# Shaping a helical binder to the sheet of ribosomal protein bS6

The surface covered by this binder was a β-sheet and its bordering loops on bS6, a protein of the small ribosomal subunit from Actinomycetota. It presented hydrophobic and aromatic side chains among charged ones. All structures and binding effects described here were predicted by computer, not measured.

Target sequence: MRKYEVMVIIDSDVDERQVPALVEKHLETITKGGGTVDNNDLWGRRRLAYDINKKSEGIYAVLRITAEPAVVQEMDRLMGIDEAIVRTKVLRVEEPKKSKDKDKDSKESKAVKSED

Starting binder, 77 residues: GPEEEEELRALLRGFRREYPKEWRIFEKLRRSPEYRRMSPRQKAQAVLALLIFSEAAAEDYSDDEIVNAVLAVMRAQ

In the starting model, L48 and I52 of binder helix 4 lay against target M7 and K89. From helix 1, L11 covered target L91 and V93, while E7 paired with target K3 and R64. Helix 5 reached target W43 and Y60. Target residues are always labelled as such, and all others belong to the binder. Each variant was compared with the parent sequence, meaning the best design up to that point.

## The flanking helices and the charged rim

The first variant modelled was E6K+V73I+A76L, and it appeared to impair binding. K6 only grazed target P96, on which E6 had rested. I73 kept the packing against target W43 and Y60, but the backbone hydrogen bond to target R46 passed from position 73 to L76. No single edit could be blamed.

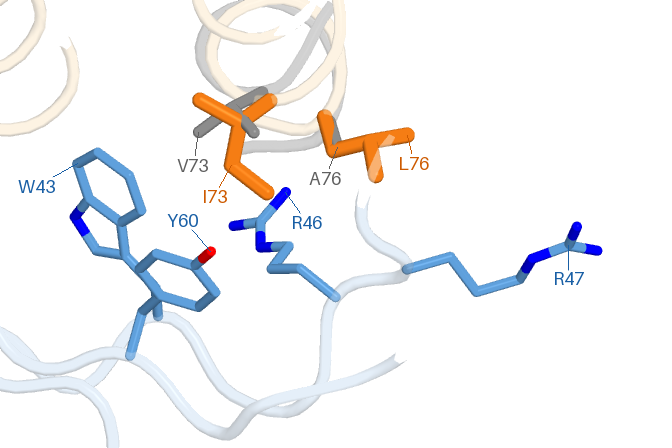
V73I and A76L near target W43, R46, R47 and Y60, with old side chains gray, new ones orange and target residues blue. Throughout, dashed lines are the polar contacts of just the one model drawn; a bond that most other predictions lack is treated as absent in the text.

G14T, within helix 1, was predicted to favor binding. Glycine had merely brushed target E94, whereas threonine lay against target R92 and hydrogen-bonded to its backbone. Nearby, R13 gained a salt bridge to target E94. A short side chain offering both a hydroxyl and a methyl group probably suited this strand. The variant became the parent sequence.

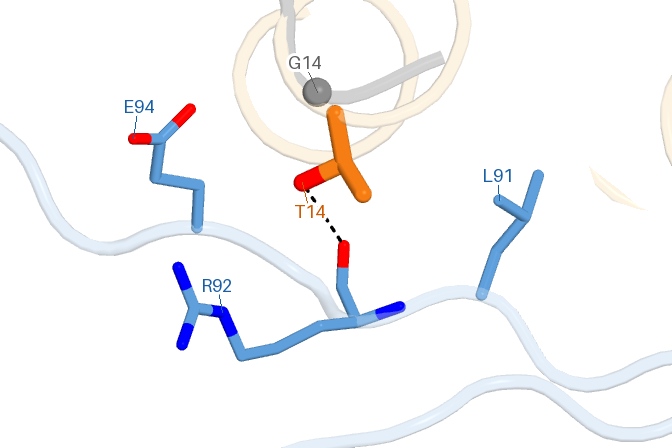
G14T beside target L91, R92 and E94.

For predicted binding, A44R was harmful. Alanine had no stable partner in the parent sequence. Arginine formed a salt bridge with target E5 but approached the positive target R64, while R41 left target E5 and N39 for target D41. The new ion pair thus replaced an existing one, which may explain why it brought no benefit here.

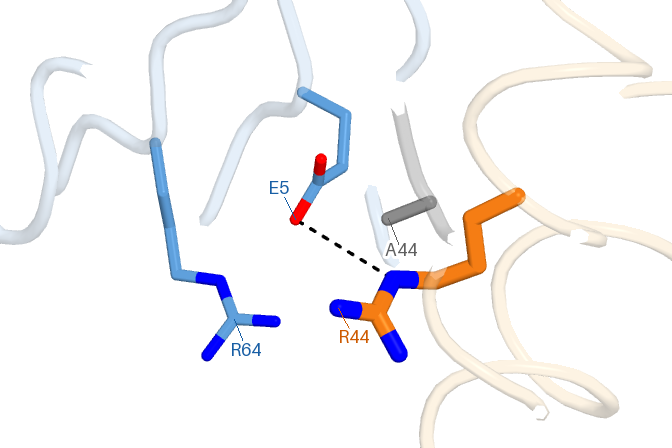
A44R with target E5 and R64.

Had F15E+R41Q+A69V been adopted, the target would have been held far more weakly, by prediction. No reliable bound arrangement emerged. In the parent sequence, F15 lay at the fringe of target L91, R41 paired with target E5, and A69 touched target A49. Losing the aromatic ring or the positive charge could have mattered, but the edits were not separated.

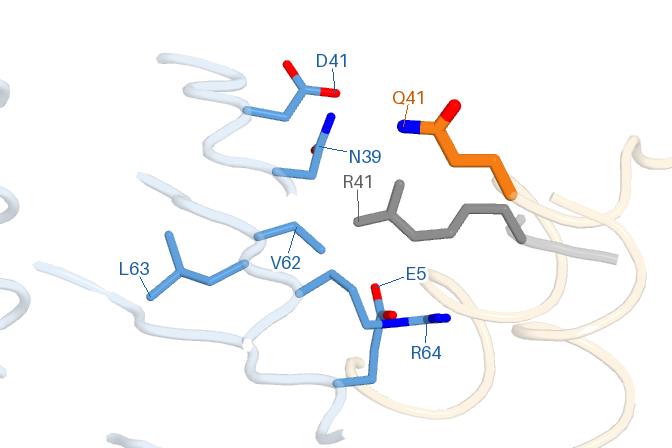
R41Q laid onto the parent pose, near target E5, N39, D41, V62 and R64.

## Helix 4 and the margins of the sheet

Introducing F53L decreased the predicted affinity. Like phenylalanine, leucine packed against target Y50 and made a backbone hydrogen bond to it, although A69 lost contact with target A49. The smaller side chain may have supported this margin less well in this setting, but its own contacts did not explain the decline.

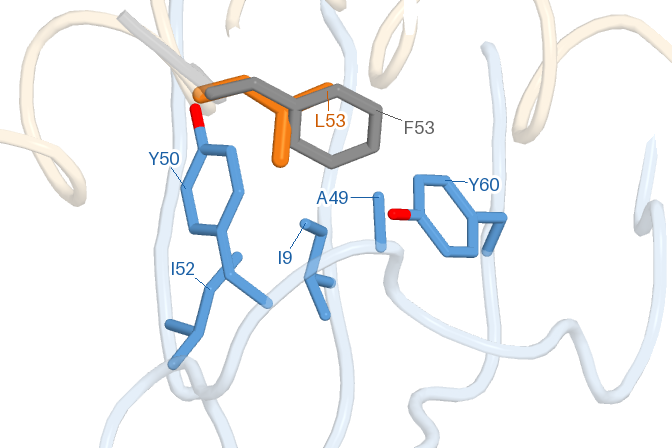
F53L among target I9, A49, Y50, I52 and Y60.

When R17Y+Q45N+A56Y was modelled, binding appeared to suffer. Y17 gave up the salt bridge to target E94 and touched target E115 instead. N45 stayed against target W43 and V62, and Y56 extended to target R87. Meanwhile L48 parted from target V6 and K89, so added contact at the margin may not have repaid the losses elsewhere.

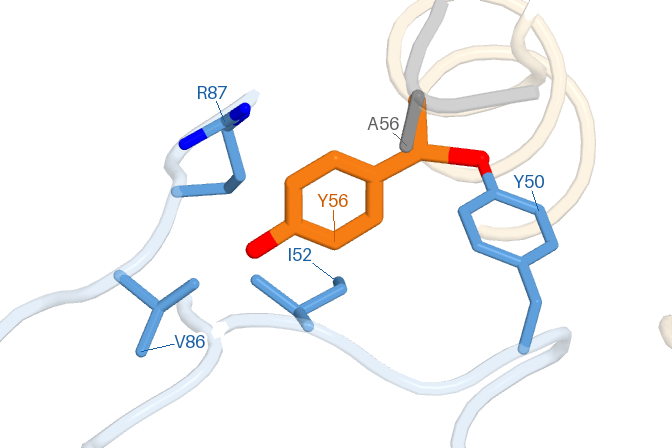
A56Y near target Y50, I52, V86 and R87.

E7A, early in helix 1, disfavored binding in the prediction. Glutamate had formed salt bridges with target K3 and R64 and leaned on target V93, which alanine scarcely reached. E4 took over the pairing with target R64, apparently without making up the difference in this background.

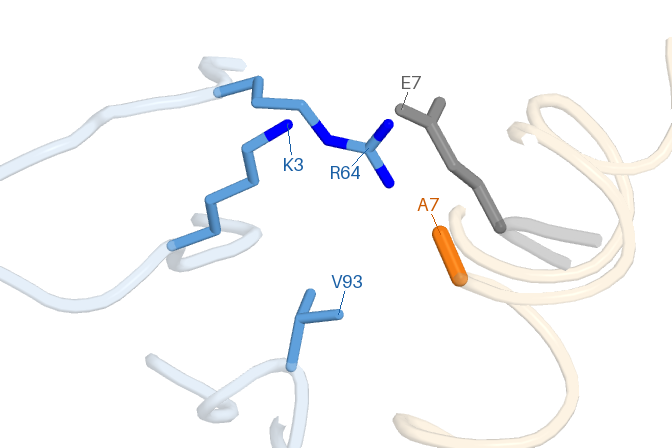
E7A with target K3, R64 and V93.

For computed binding, G1S+T14H+Y61K was essentially inconsequential. Position 1 remained without a steady partner, H14 packed against and hydrogen-bonded to target R92, and K61 met target Y50 as tyrosine had. R13 and R17 lost their salt bridges to target E94 at no evident net cost. The parent sequence was retained.

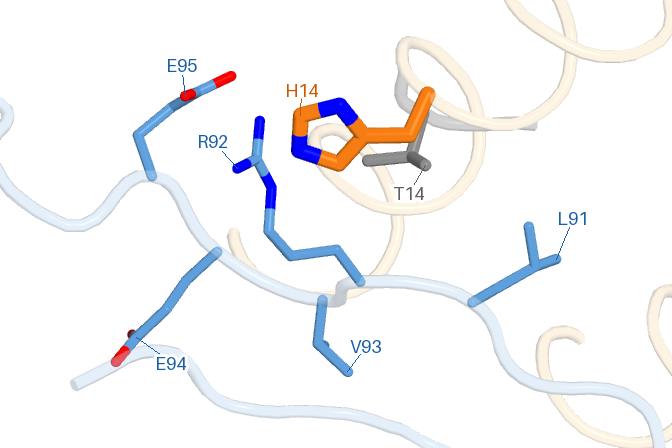
T14H alongside target residues L91 to E95.

With E7D+Q45R+L48V, the target was expected to be held more weakly. D7 preserved the salt bridges of glutamate, and R45 added one to target D41. The shorter V48 kept most of leucine's neighbors but no longer reached target V6. Looser central packing was a plausible cause, although the valine was never tested alone.

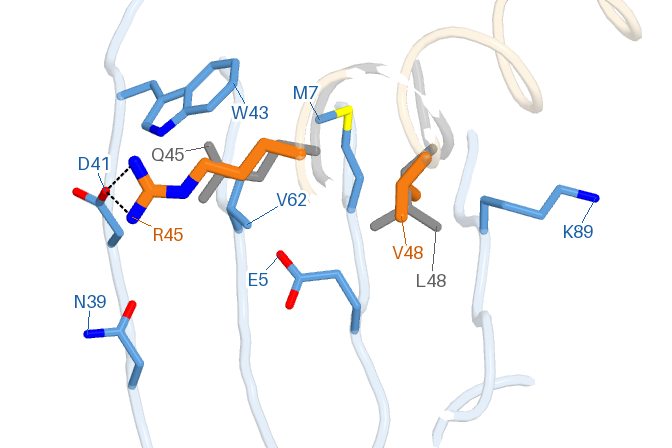
L48V and Q45R near target E5, M7, D41, W43, V62 and K89.

## The hydrophobic center and its neighbors

Introducing T14W+Q45M+V73W sharply decreased the predicted affinity, and the binder could not be placed with confidence. The edits removed the hydroxyl beside target R92, changed the side chain against target W43 and V62, and enlarged the one against target Y60. Crowding by the tryptophans was possible, but there were no dependable contacts to confirm it.

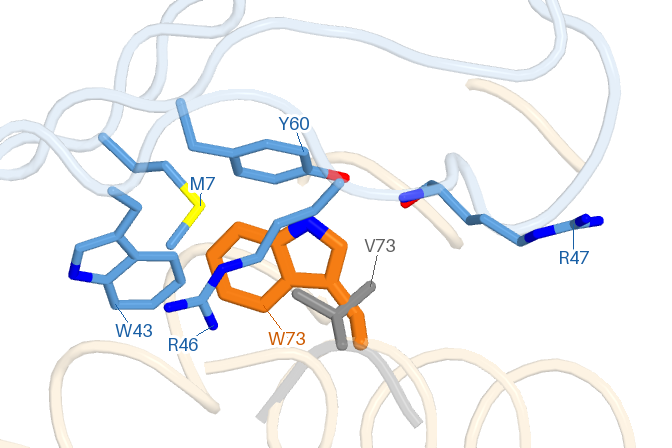
V73W laid onto the parent pose, near target M7, W43, R46, R47 and Y60.

The next model carried F15L, which appeared to impair binding severely. Phenylalanine had only skimmed target L91, and leucine made no consistent contact. Yet T14 also lost its packing against target R92, and L48 withdrew from target V6 and K89. The ring may have braced the binder's own fold, an inference consistent with the earlier variant containing F15E.

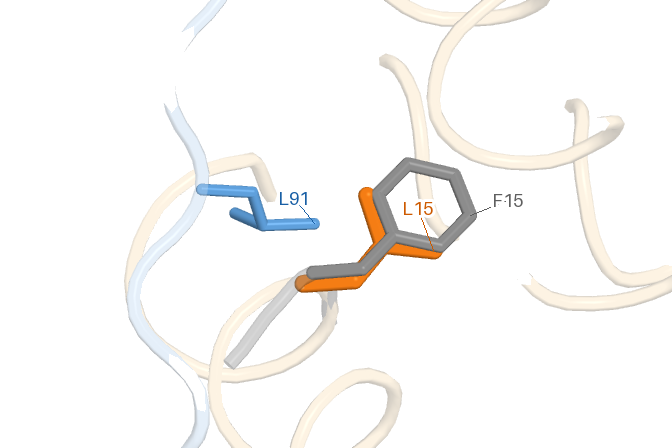
F15L beside target L91.

L48Y, in the middle of helix 4, was predicted to disfavor binding strongly. Leucine had nestled among target E5, V6, M7, K89 and L91, whereas tyrosine yielded no trustworthy pose. A long, rigid ring with a polar tip probably did not fit a site that leucine already filled.

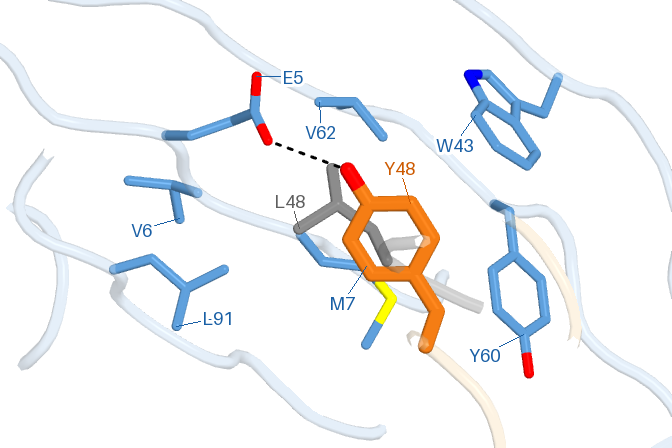
L48Y among target E5, V6, M7, W43, Y60, V62 and L91.

For modelled binding, A10M+I52L+Y61F was detrimental. M10 reached farther than alanine, to target E95 and P96. L52 added target T88 to isoleucine's neighbors, and F61 remained against target Y50. However, R13 lost its salt bridge to target E94 and T14 its packing against target R92. Touching more of the target did not ensure a better result.

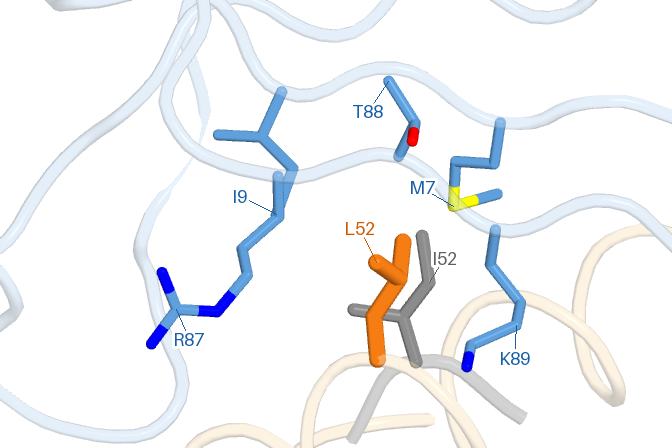
I52L with target M7, I9, R87, T88 and K89.

Adopting E6S+L48Y+S54I was expected to leave the target far more weakly held. S6 settled against target P96, I54 lacked a stable partner, and Y48 hydrogen-bonded to target E5 but lost target V6 and K89. The binder shifted, separating L11 from target E5 and V93 and breaking the hydrogen bond from T14 to target R92. Given its effect alone, L48Y was the likeliest cause.

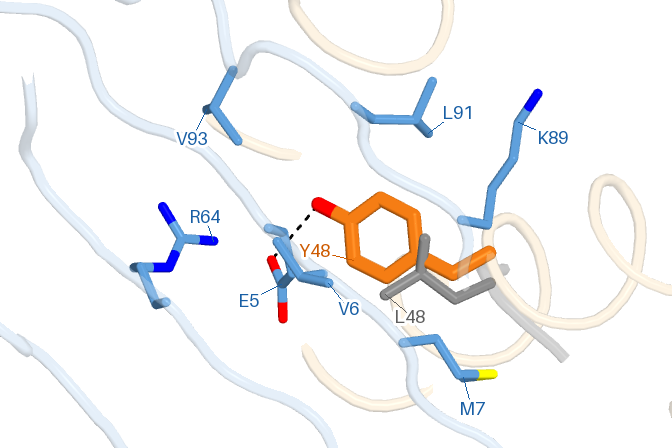
L48Y near target E5, V6, M7, R64, K89, L91 and V93.

Introducing L11W greatly lowered the computed affinity. Tryptophan touched target E5, L91 and V93, just as leucine had, but R41 lost its salt bridge to target E5. These contacts hardly accounted for so large a decline. The indole may simply have been too bulky for the space between helix and sheet.

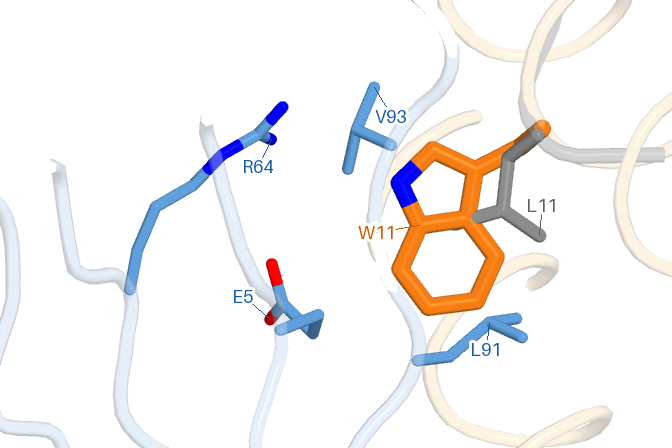
L11W near target E5, R64, L91 and V93, with the old binder laid onto the new pose.

Modelling Y19L suggested a severe impairment of binding. From the loop after helix 1, tyrosine had rested on target L91, while leucine found no lasting contact. New interactions of R9 with target V112 and A76 with target R46 did not compensate. The reach of the aromatic ring probably helped to enclose the hydrophobic patch.

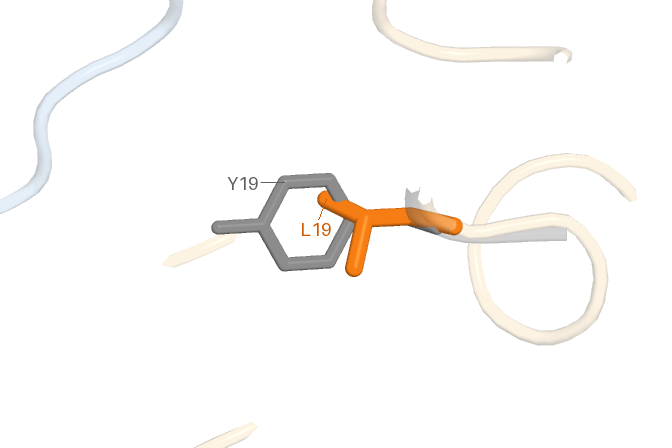
Y19L, with the old binder laid onto the new pose and no target residue near enough to draw.

## Helices 1 and 4 across the sheet

A10Y, within helix 1, had a roughly neutral influence on predicted binding. Tyrosine kept alanine's packing against target V93 and E94, though not the backbone hydrogen bond to the latter. It also packed against and hydrogen-bonded to target R92, while T14 lost its hold on that residue. The gains and losses apparently cancelled, and the parent sequence still carried only G14T.

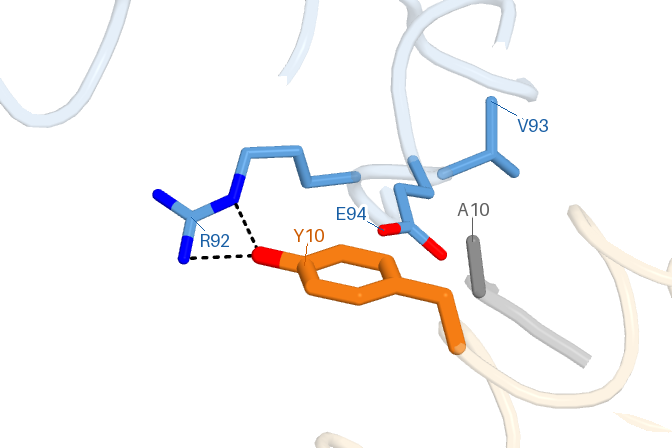
A10Y beside target R92, V93 and E94.

For predicted binding, A10G+L11M+A49L was beneficial. G10 gave up side-chain packing but retained the backbone hydrogen bond with target E94, and the flexible M11 preserved leucine's contacts. Whereas A49 had touched only target M7, L49 also reached target W43 and Y60. Better filling of this aromatic patch was a reasonable explanation, though no edit was isolated. All three entered the parent sequence.

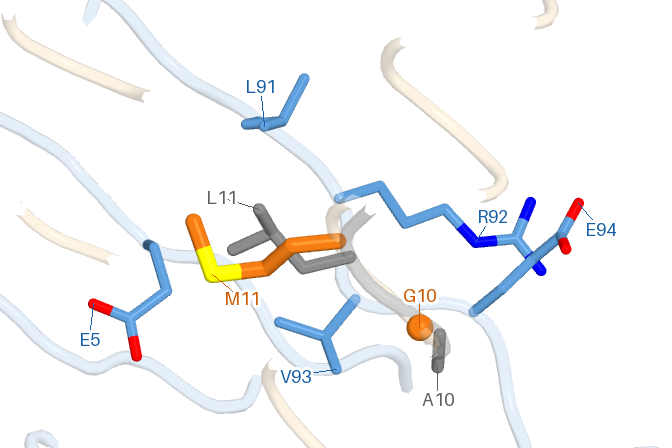
L11M and A10G near target E5 and target residues L91 to E94.

With E7A+A44R+F53L adopted, the target was expected to be held more tightly. A7 lost the salt bridges to target K3 and R64, but also removed a negative charge that now lay close to target E5. R44 paired with target E5, although still near target R64, while R41 moved to target D41 and E4 paired with target R64. L53 relinquished phenylalanine's contacts with target Y50 and I52.

Each of these edits had been unfavorable alone in the earlier parent sequence. The rearranged charges may have worked better together, or the intervening edits may have altered their setting. This variant became the parent sequence.

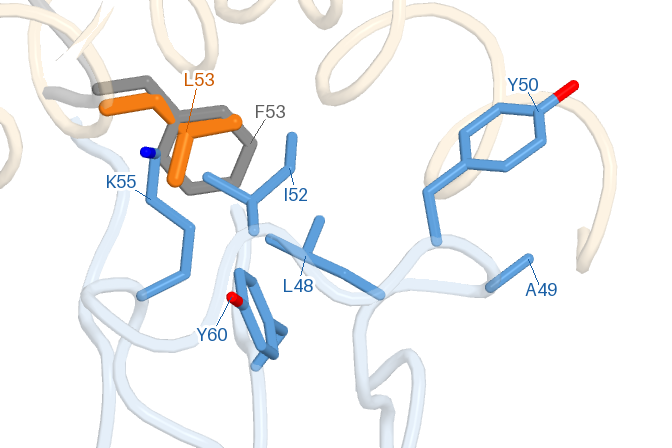
F53L near target L48, A49, Y50, I52, K55 and Y60.

## The interface as a whole

The best design carried E7A+A10G+L11M+G14T+A44R+A49L+F53L. It was predicted to bind far better than the starting binder, with a confidently modelled interface.

Final sequence: GPEEEEALRGMLRTFRREYPKEWRIFEKLRRSPEYRRMSPRQKRQAVLLLLILSEAAAEDYSDDEIVNAVLAVMRAQ

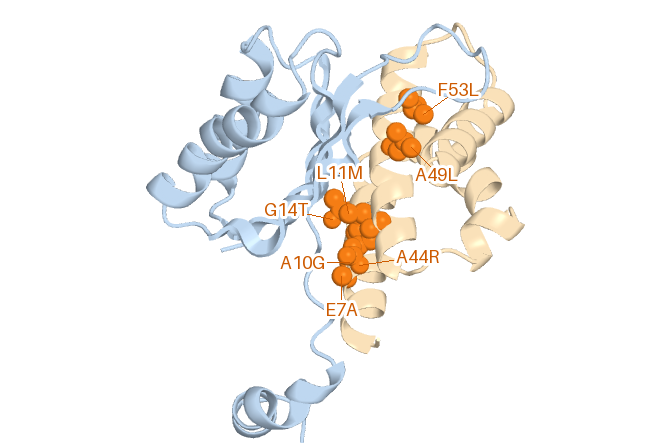
The whole final complex, with the target pale blue, the binder pale orange and side chains that differ from the start as orange spheres.

The predictions favored a center of medium-sized hydrophobic side chains: L48, L49, L51 and I52 over target M7, K89 and L91, with methionine or leucine at position 11. They also favored aromatic rings at F15 and Y19, even though F15 hardly met the target. Along helix 1, the clearest single gain came from threonine at position 14, bonded to the backbone of target R92, while G10 maintained a backbone link to target E94.

Around this center, the favored design matched charges: E4 with target R64, R13 and R17 with target E94, R41 with target D41, R44 with target E5, and E55 with target K89. The predictions argued against tyrosine at position 48, tryptophan at 11, and leucine in place of the rings at 15 and 19. At the rim, they favored judging edits in combination, since the value of a charge appeared to depend on its neighbors.